# Substitutions in a minibinder against a molybdopterin synthase sulfur carrier subunit

The target was the molybdopterin synthase sulfur carrier subunit from an Actinomycetes bacterium.

Target sequence: MQQVQVHLFAGARATSSDVIEVSPGTLTSVLEQCIAKYPSLSQAIPQCAYLVNGLTCGDMEQEISAGSRVDVLPRFAGGA

Starting binder: MNEFLYMVRLTILELFELLKQGNVTKKSMKDMLIEQFSGAADSERGRKGRELAKSMSAEEIAKYSPEELFEIFEKYMN

Co-folded model of the target and the binder:
């Protein structure tokens, strides 16, 4: 019960598994841990949308508890 | 290839998969669509997509297949 499960959309998968397990922390920390395991994600992940336990999360400083699920989704809104 | 429409399609597919798994609610799926279209609201297609997403209830959105929903958005935005 010590991990956060990060689920990646199909276009960002880096393993035969769709899930990366990382230690709890801020959303920033969770995503940085994913990049540390799979450096190829460094270009894609910062441009994605995120769900934390099924809810949209735009706060990169939100704490993500052990046992949480994070979904990394494509982002189509390119308004910036 | 239209990158905006491709990303809309891909997002819809992922949200429907999450819905089937019980990892997002119908309402949260609608809210994600509105949120992402709101980020593109300065474009004509982003504005139209937001309008369409807001006009449909979460139940209406969820009754379609992902392919049907994408076609509805594609036709309205183009």
């Amino acid at each position: 019960m010590q991990q956060v499960q990060v689920h990646l959309f199909a276009g960002a998968r880096a393993t035969s598994s769709d899930v990366i397990e990382v230690s709890p922390g801020t959303l920033t920390s969770v995503l940085e841990q994913c990049i540390a395991k799979y450096p190829s994600l460094s270009q894609a992940i910062p441009q994605c949308a995120y769900l934390v336990n099924g809810l949209t999360c735009g706060d990169m400083e939100q704490e993500i508890s052990a046992g949480s699920r994070v979904d990394v989704l494509p982002r189509f809104a390119g308004g910036a | 290839m239209n990158e905006f429409l491709y990303m809309v399609r891909l997002t819809i597919l992922e949200l429907f998969e999450l819905l089937k798994q019980g990892n997002v609610t119908k309402k949260s799926m609608k809210d994600m669509l509105i949120e992402q279209f709101s980020g593109a609201a300065d474009s004509e297609r982003g504005r139209k997509g937001r309008e369409l997403a807001k006009s449909m209830s979460a139940e209406e959105i969820a009754k379609y297949s992902p392919e049907e929903l994408f076609e509805i958005f594609e036709k309205y935005m183009n």

All structures and binding effects described here came from computer predictions, not measurements.

## N23Q + V24I

In a binder loop, Asn23 lay against target Arg69 and Val24 grazed target Gly54. Lengthening both gave a predicted gain, and this variant became the best design so far. Gln23 added a hydrogen bond to Arg69, while Ile24 settled against Gly54. Extra reach probably helped, though either substitution could have been responsible.

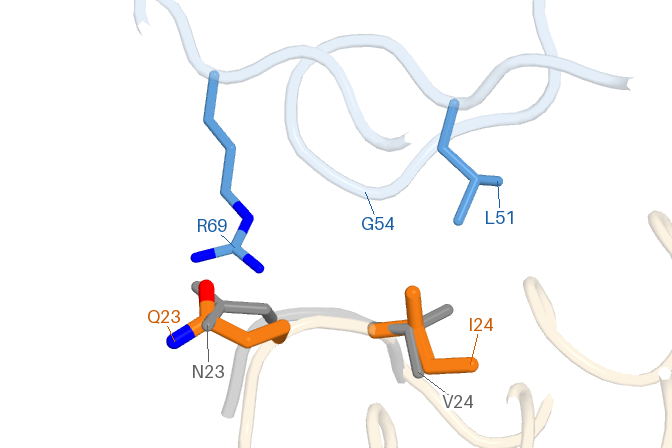
N23Q + V24I beside target Leu51, Gly54 and Arg69, with old side chains gray, new ones orange and target residues blue. Throughout, dashed lines are the polar contacts of just the one model drawn; a bond that most other predictions lack is treated as absent in the text.

## I24Y + F37T

The binder's new Ile24 rested on target Gly54, and Phe37 in helix 2 touched target Phe76. The modelled interaction became far weaker, and the pair was dropped. No reliable bound structure emerged, so crowding by tyrosine and lost aromatic packing at position 37 remained guesses.

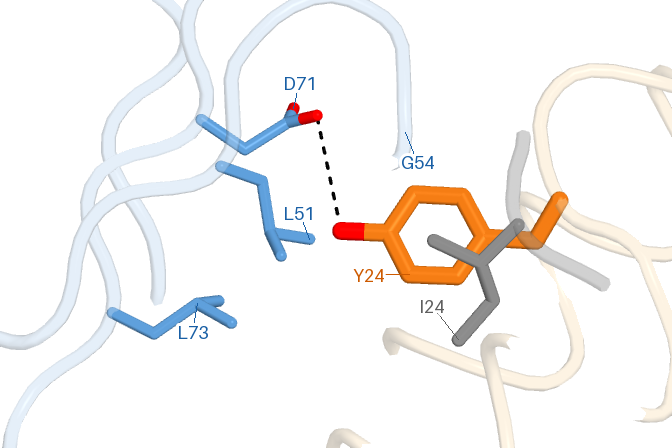
I24Y with target Leu51, Gly54, Asp71 and Leu73.

## V8L + G39R

Val8 in binder helix 1 touched target Phe76, while Gly39 in helix 2 had no stable partner. Predicted binding was essentially unchanged, so neither substitution was kept. Leu8 preserved the Phe76 contact. Arg39 lay against target Arg75, where repulsion between positive charges may have offset the added packing.

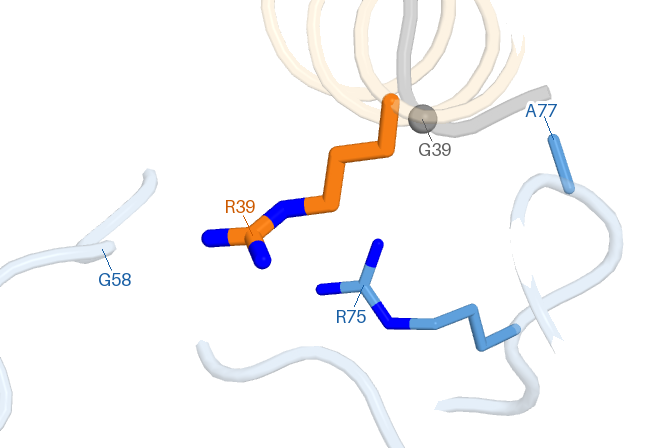
G39R with target Gly58, Arg75 and Ala77.

## Q23N + Q36W

Binder Gln23 hydrogen-bonded to target Arg69. Gln36, in helix 2, packed against target Arg75 and Phe76 and hydrogen-bonded to the backbone of Pro74 and Phe76. This variant was predicted to bind far worse and was discarded.

Asn23 lost the Arg69 hydrogen bond, and Trp36 kept only the one to Pro74. Binder Val8 and Thr11 also left Phe76, suggesting that the bulky indole displaced helix 1, although its effect was not isolated.

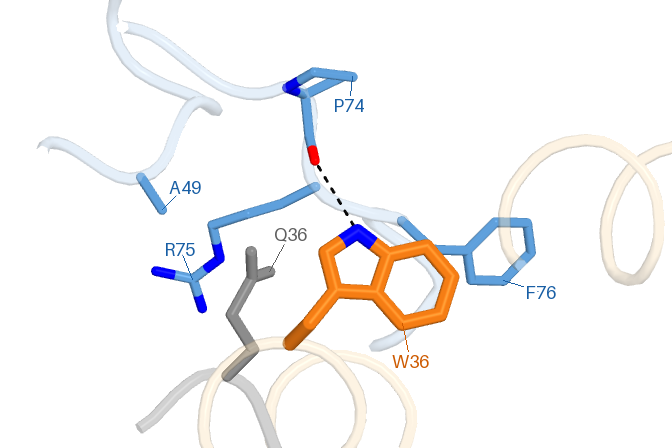
Q36W with target Ala49, Pro74, Arg75 and Phe76.

## T11G

Thr11 in binder helix 1 hydrogen-bonded to the backbone of target Pro74 and touched Phe76. Removing its side chain was expected to enhance affinity, making this the best design so far.

Glycine only brushed Phe76, but contacts shifted elsewhere: binder Leu10 reached target Gly11, Leu18 moved from target Asp71 to Phe9, and Ile24 reached target Leu51. Glycine usually destabilizes a helix, but here the freed space may have let the binder sit better, outweighing the lost hydrogen bonding.

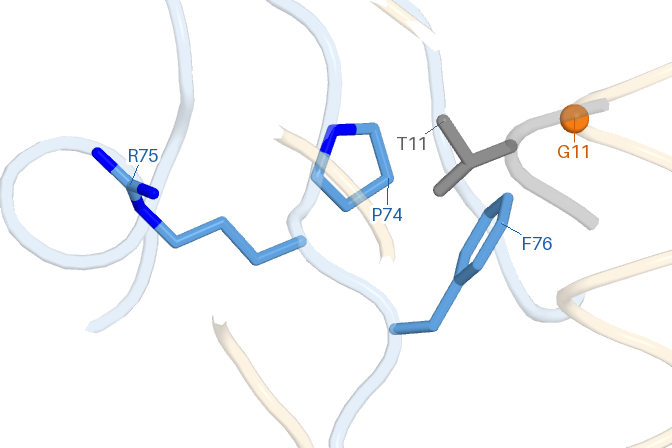
T11G with target Pro74, Arg75 and Phe76.

## Y6L

Tyr6 in binder helix 1 leaned on target Ala12. Leucine made no real difference to the modelled interaction and was not adopted. It found no lasting partner, and binder Leu10 left target Gly11, so both contacts seemed dispensable.

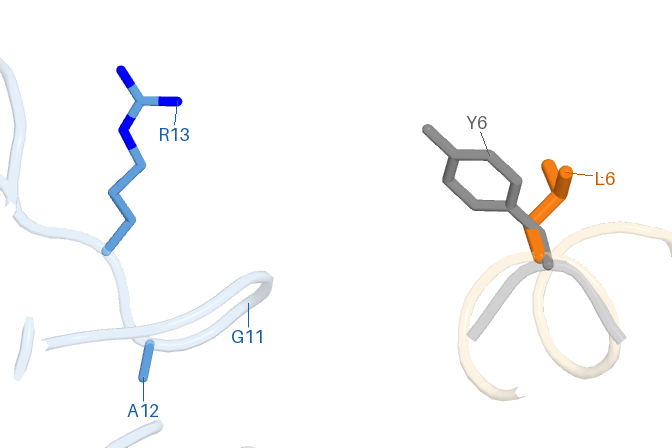
Y6L with target Gly11, Ala12 and Arg13.

## M32L

Met32 in binder helix 2 lay across target Ala49, Leu51 and Thr56. A large predicted loss followed, and methionine stayed. Leu32 kept Leu51 and Thr56 but exchanged Ala49 for target Leu73, while binder Ile24 slipped off Leu51. Methionine's longer, flexible chain probably followed this strand surface better than branched leucine, despite their similar hydrophobicity.

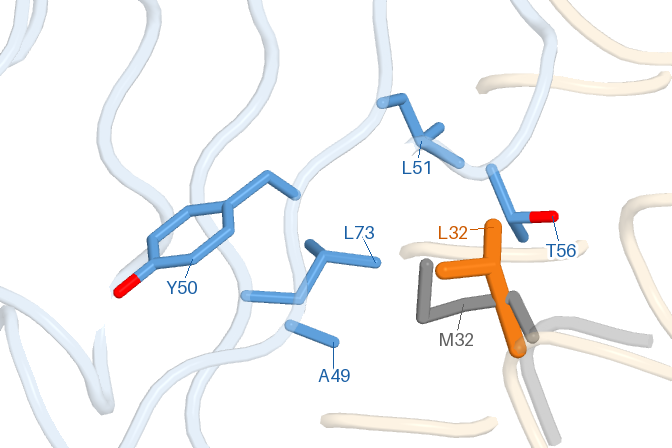
M32L with target Ala49, Tyr50, Leu51, Thr56 and Leu73.

## E3N + E14R + E35A

In the binder, Glu3 had no stable partner, Glu14 touched target Phe9, and Glu35 made a salt bridge and a backbone hydrogen bond with target Arg75. The variant was expected to be a weaker binder and was set aside.

Asn3 remained unengaged. Arg14 traded Phe9 for target Leu73 and formed a salt bridge with Asp71, though near the positive Arg69. Ala35 hardly reached Arg75. Losing that charge pair was a plausible cost, but the substitutions could not be judged separately.

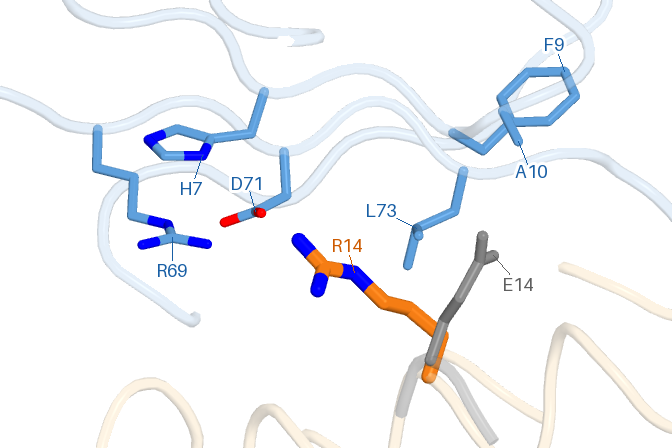
E14R with target His7, Phe9, Ala10, Arg69, Asp71 and Leu73.

## E3Q + F4W

Near the start of binder helix 1, Glu3 made no regular contact and Phe4 packed against target Phe76. Predicted affinity held level, and the pair was not retained. Gln3 stayed free, while Trp4 kept the packing and hydrogen-bonded to the Phe76 backbone. There was apparently room for a larger ring, without a net benefit.

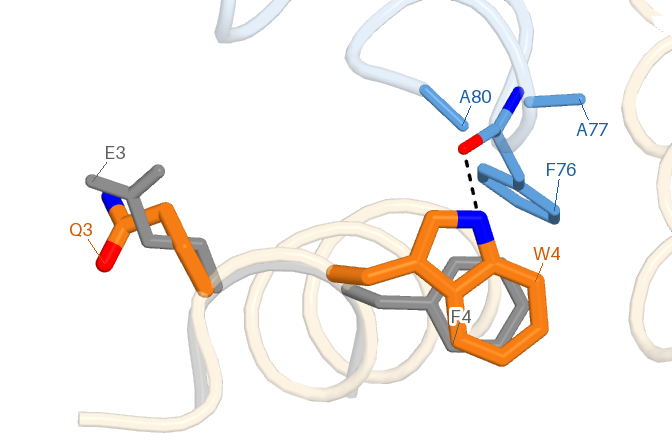
F4W + E3Q with target Phe76, Ala77 and Ala80.

## L18F

Leu18 in binder helix 1 rested on target Phe9. With phenylalanine there, the binder was predicted to bind far worse, so leucine remained. The complex could not be modelled with confidence. A rigid ring may have been too bulky, but no contacts were available to support that.

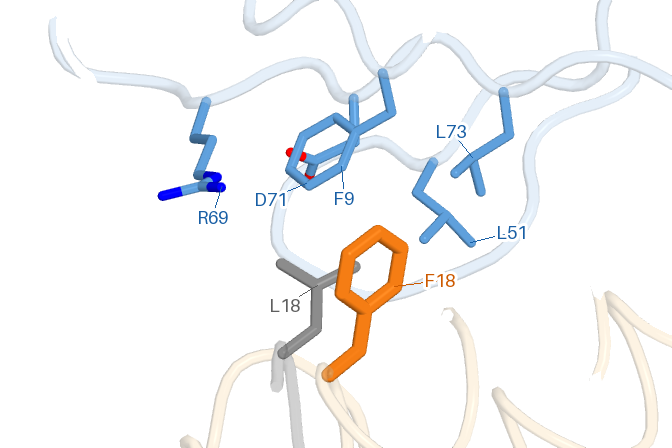
L18F with target Phe9, Leu51, Arg69, Asp71 and Leu73.

## F37Y + A40S

Both helix 2 residues met target Phe76, binder Phe37 through packing and Ala40 through a hydrogen bond between backbones. The result was neither a predicted gain nor a loss, and the earlier residues stayed. Both interactions survived, and Ser40 added a hydrogen bond to the Phe76 backbone. Such bonds may gain little when they replace bonds to water.

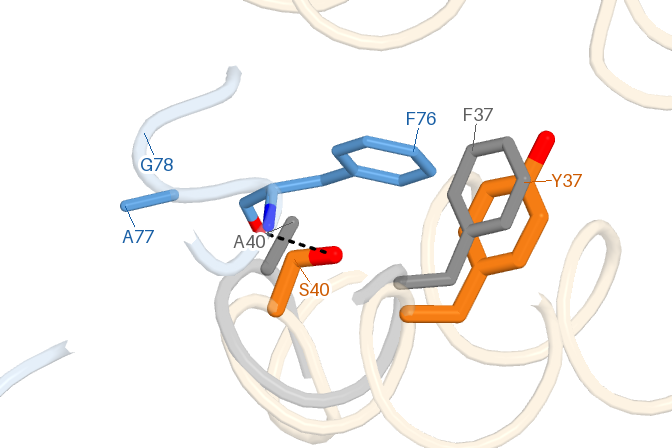
A40S + F37Y with target Phe76, Ala77 and Gly78.

## Y6R + Q23L + Q36N

Binder Tyr6 touched target Ala12, and Gln23 touched target Arg69. Gln36 now packed against target Leu73 and Phe76, with hydrogen bonds to the Pro74 and Phe76 backbone. Together, the substitutions were expected to reduce affinity sharply, and none was kept.

Arg6 found no partner, while Leu23 still touched Arg69. Asn36 kept Phe76 and touched target Arg75, but lost Leu73 and the Pro74 hydrogen bond. Its shorter polar side chain may have filled the site poorly, though the other changes could also have contributed.

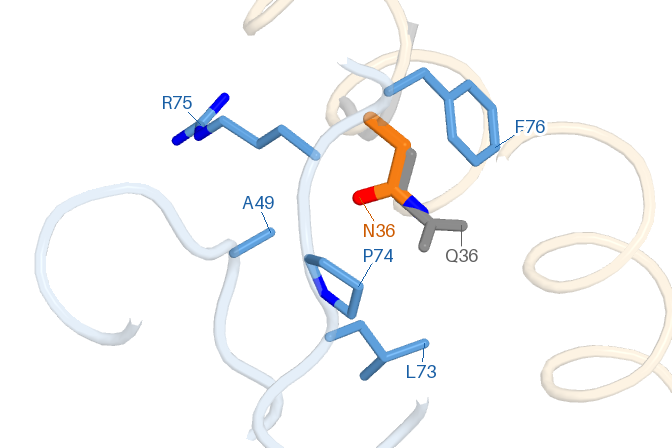
Q36N with target Ala49, Leu73, Pro74, Arg75 and Phe76.

## L10F + E14D

Along binder helix 1, Leu10 touched target Gly11 and Glu14 touched target Phe9. The modelled interaction stayed about as strong, so the pair was left behind. Phe10 had no consistent contact, while Asp14 still reached Phe9. The Gly11 contact again appeared to matter little.

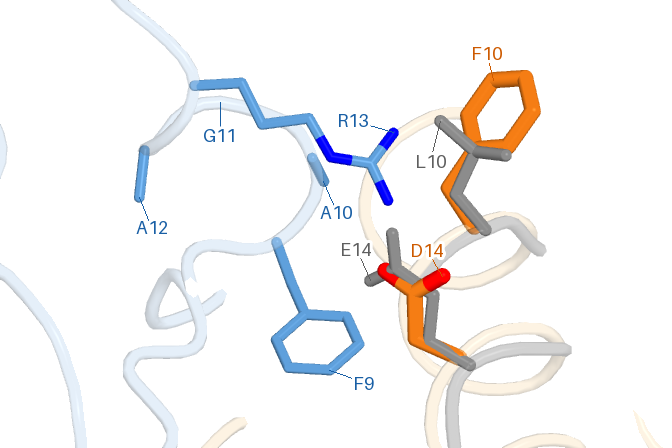
E14D + L10F with target Phe9, Ala10, Gly11, Ala12 and Arg13.

## E14Y + A40V

Binder Glu14 lay against target Phe9, and Ala40 shared a backbone hydrogen bond with target Phe76. This combination brought a predicted loss and was dropped. Tyr14 spread across target Phe9, Asp71 and Leu73 and hydrogen-bonded to Asp71, but Val40 lost the Phe76 bond. Since serine had preserved it, valine's branching may have obstructed the backbone's approach, although tyrosine could not be cleared of blame.

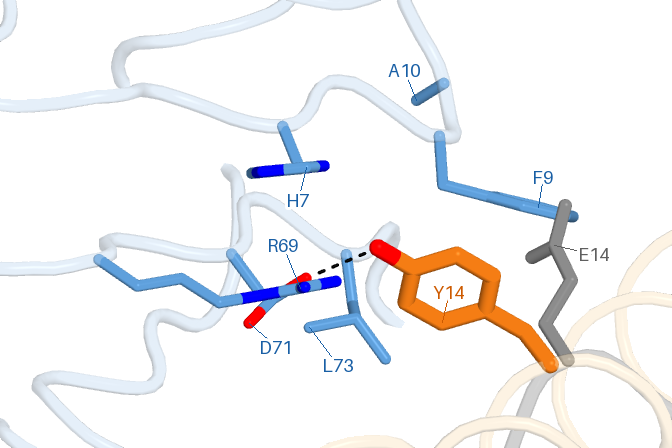
E14Y with target His7, Phe9, Ala10, Arg69, Asp71 and Leu73.

## E14R + Q36L + I61M

Binder Glu14 touched target Phe9, and Gln36 engaged target Leu73, Pro74 and Phe76. Ile61, in helix 4, had no regular target contact. The variant was expected to be a stronger binder and became the best design so far.

Arg14 kept Phe9 and formed a salt bridge with target Asp71, despite nearby Arg69. Leu36 gave up the Pro74 hydrogen bond but packed against target Leu73, Arg75 and Phe76, retaining the backbone bond to Phe76. Met61 stayed off the interface, while binder Arg45 gained a hydrogen bond to the target Gly79 backbone.

Charge pairing and nonpolar packing were both plausible contributors. E14R had also appeared in a variant predicted to bind worse, but that one lacked Glu35, so arginine's own effect remained uncertain.

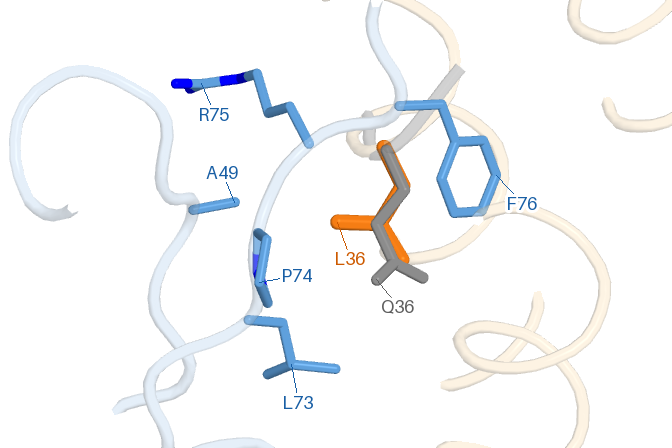
Q36L with target Ala49, Leu73, Pro74, Arg75 and Phe76.

## V8Y + Q23Y + L36I

Binder Val8 touched target Phe76, Gln23 touched target Arg69, and Leu36 spanned target Leu73, Arg75 and Phe76. The modelled interaction got weaker, and the substitutions were not carried forward.

Both tyrosines kept their predecessors' partners, but Ile36 missed Leu73. Binder Phe4 also left target Phe76 and Gly79, and Arg14 left target Phe9. Either the larger ring at position 8 or the altered branching at 36 could have disturbed the fit.

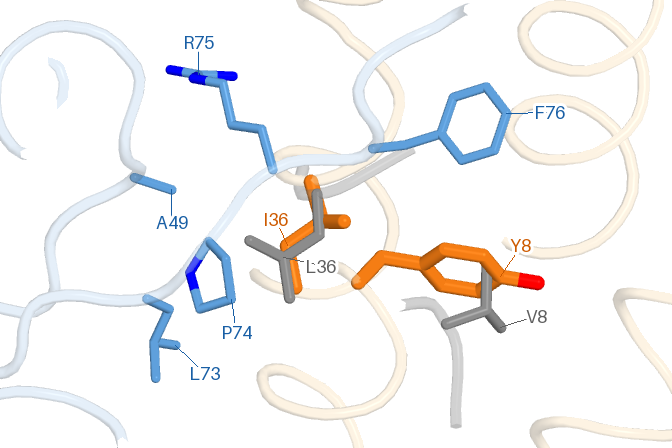
L36I + V8Y with target Ala49, Leu73, Pro74, Arg75 and Phe76.

## K27E

Lys27 in binder helix 2 had no persistent target contact. Reversing its charge left predicted affinity much the same, and lysine was retained. Glu27 was equally unengaged, probably too distant for its charge to matter.

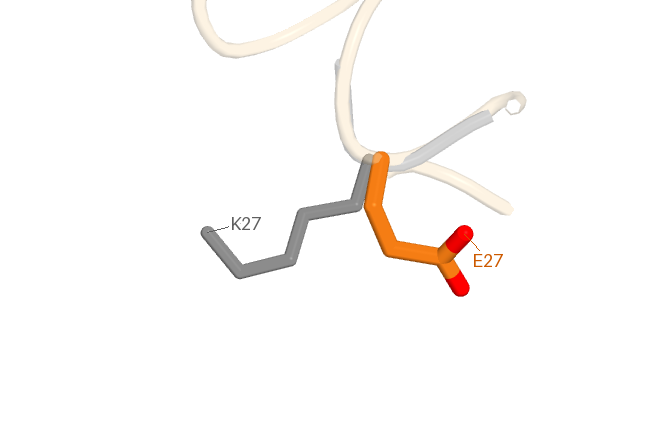
K27E, with no target residue close enough to be drawn.

## The resulting design

The best design overall carried T11G + E14R + N23Q + V24I + Q36L + I61M. It was predicted to bind far better than the starting binder, with a confidently modelled interface.

Final binder: MNEFLYMVRLGILRLFELLKQGQITKKSMKDMLIELFSGAADSERGRKGRELAKSMSAEEMAKYSPEELFEIFEKYMN

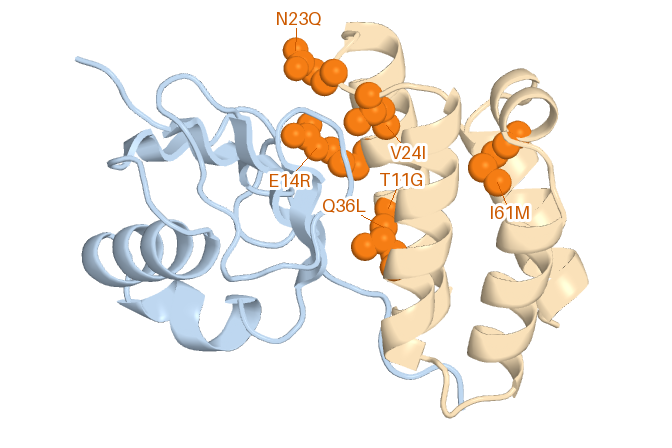
The final complex, with the target pale blue, the binder pale orange and side chains differing from the start as orange spheres.

## What this target wanted from a binder

The predictions favored a nonpolar cluster around target Phe76, supplied by binder Phe4, Met7, Val8, Leu33, Leu36 and Phe37. Leucine at 36 also reached target Leu73, and a small residue at 40 preserved backbone bonding to Phe76. Variants containing Trp36, Asn36, Ile36 or Val40 all had weaker predicted binding, though each carried other changes.

The clearest preferences, each tested alone, were glycine over threonine at binder position 11, leucine over phenylalanine at 18, and methionine over leucine at 32, against target Ala49, Leu51 and Thr56. Less certainly, the predictions favored Ile24 against target Leu51 and Gly54, Gln23 beside target Arg69, and complementary charges, with binder Arg14 facing target Asp71 and Glu35 facing target Arg75.

Changes at binder positions 6 and 27 made little difference on their own. The predictions argued mainly against a bulky ring at 18, leucine at 32 and the pairing of Tyr24 with Thr37, and extra hydrogen bonds did not reliably strengthen the modelled interaction.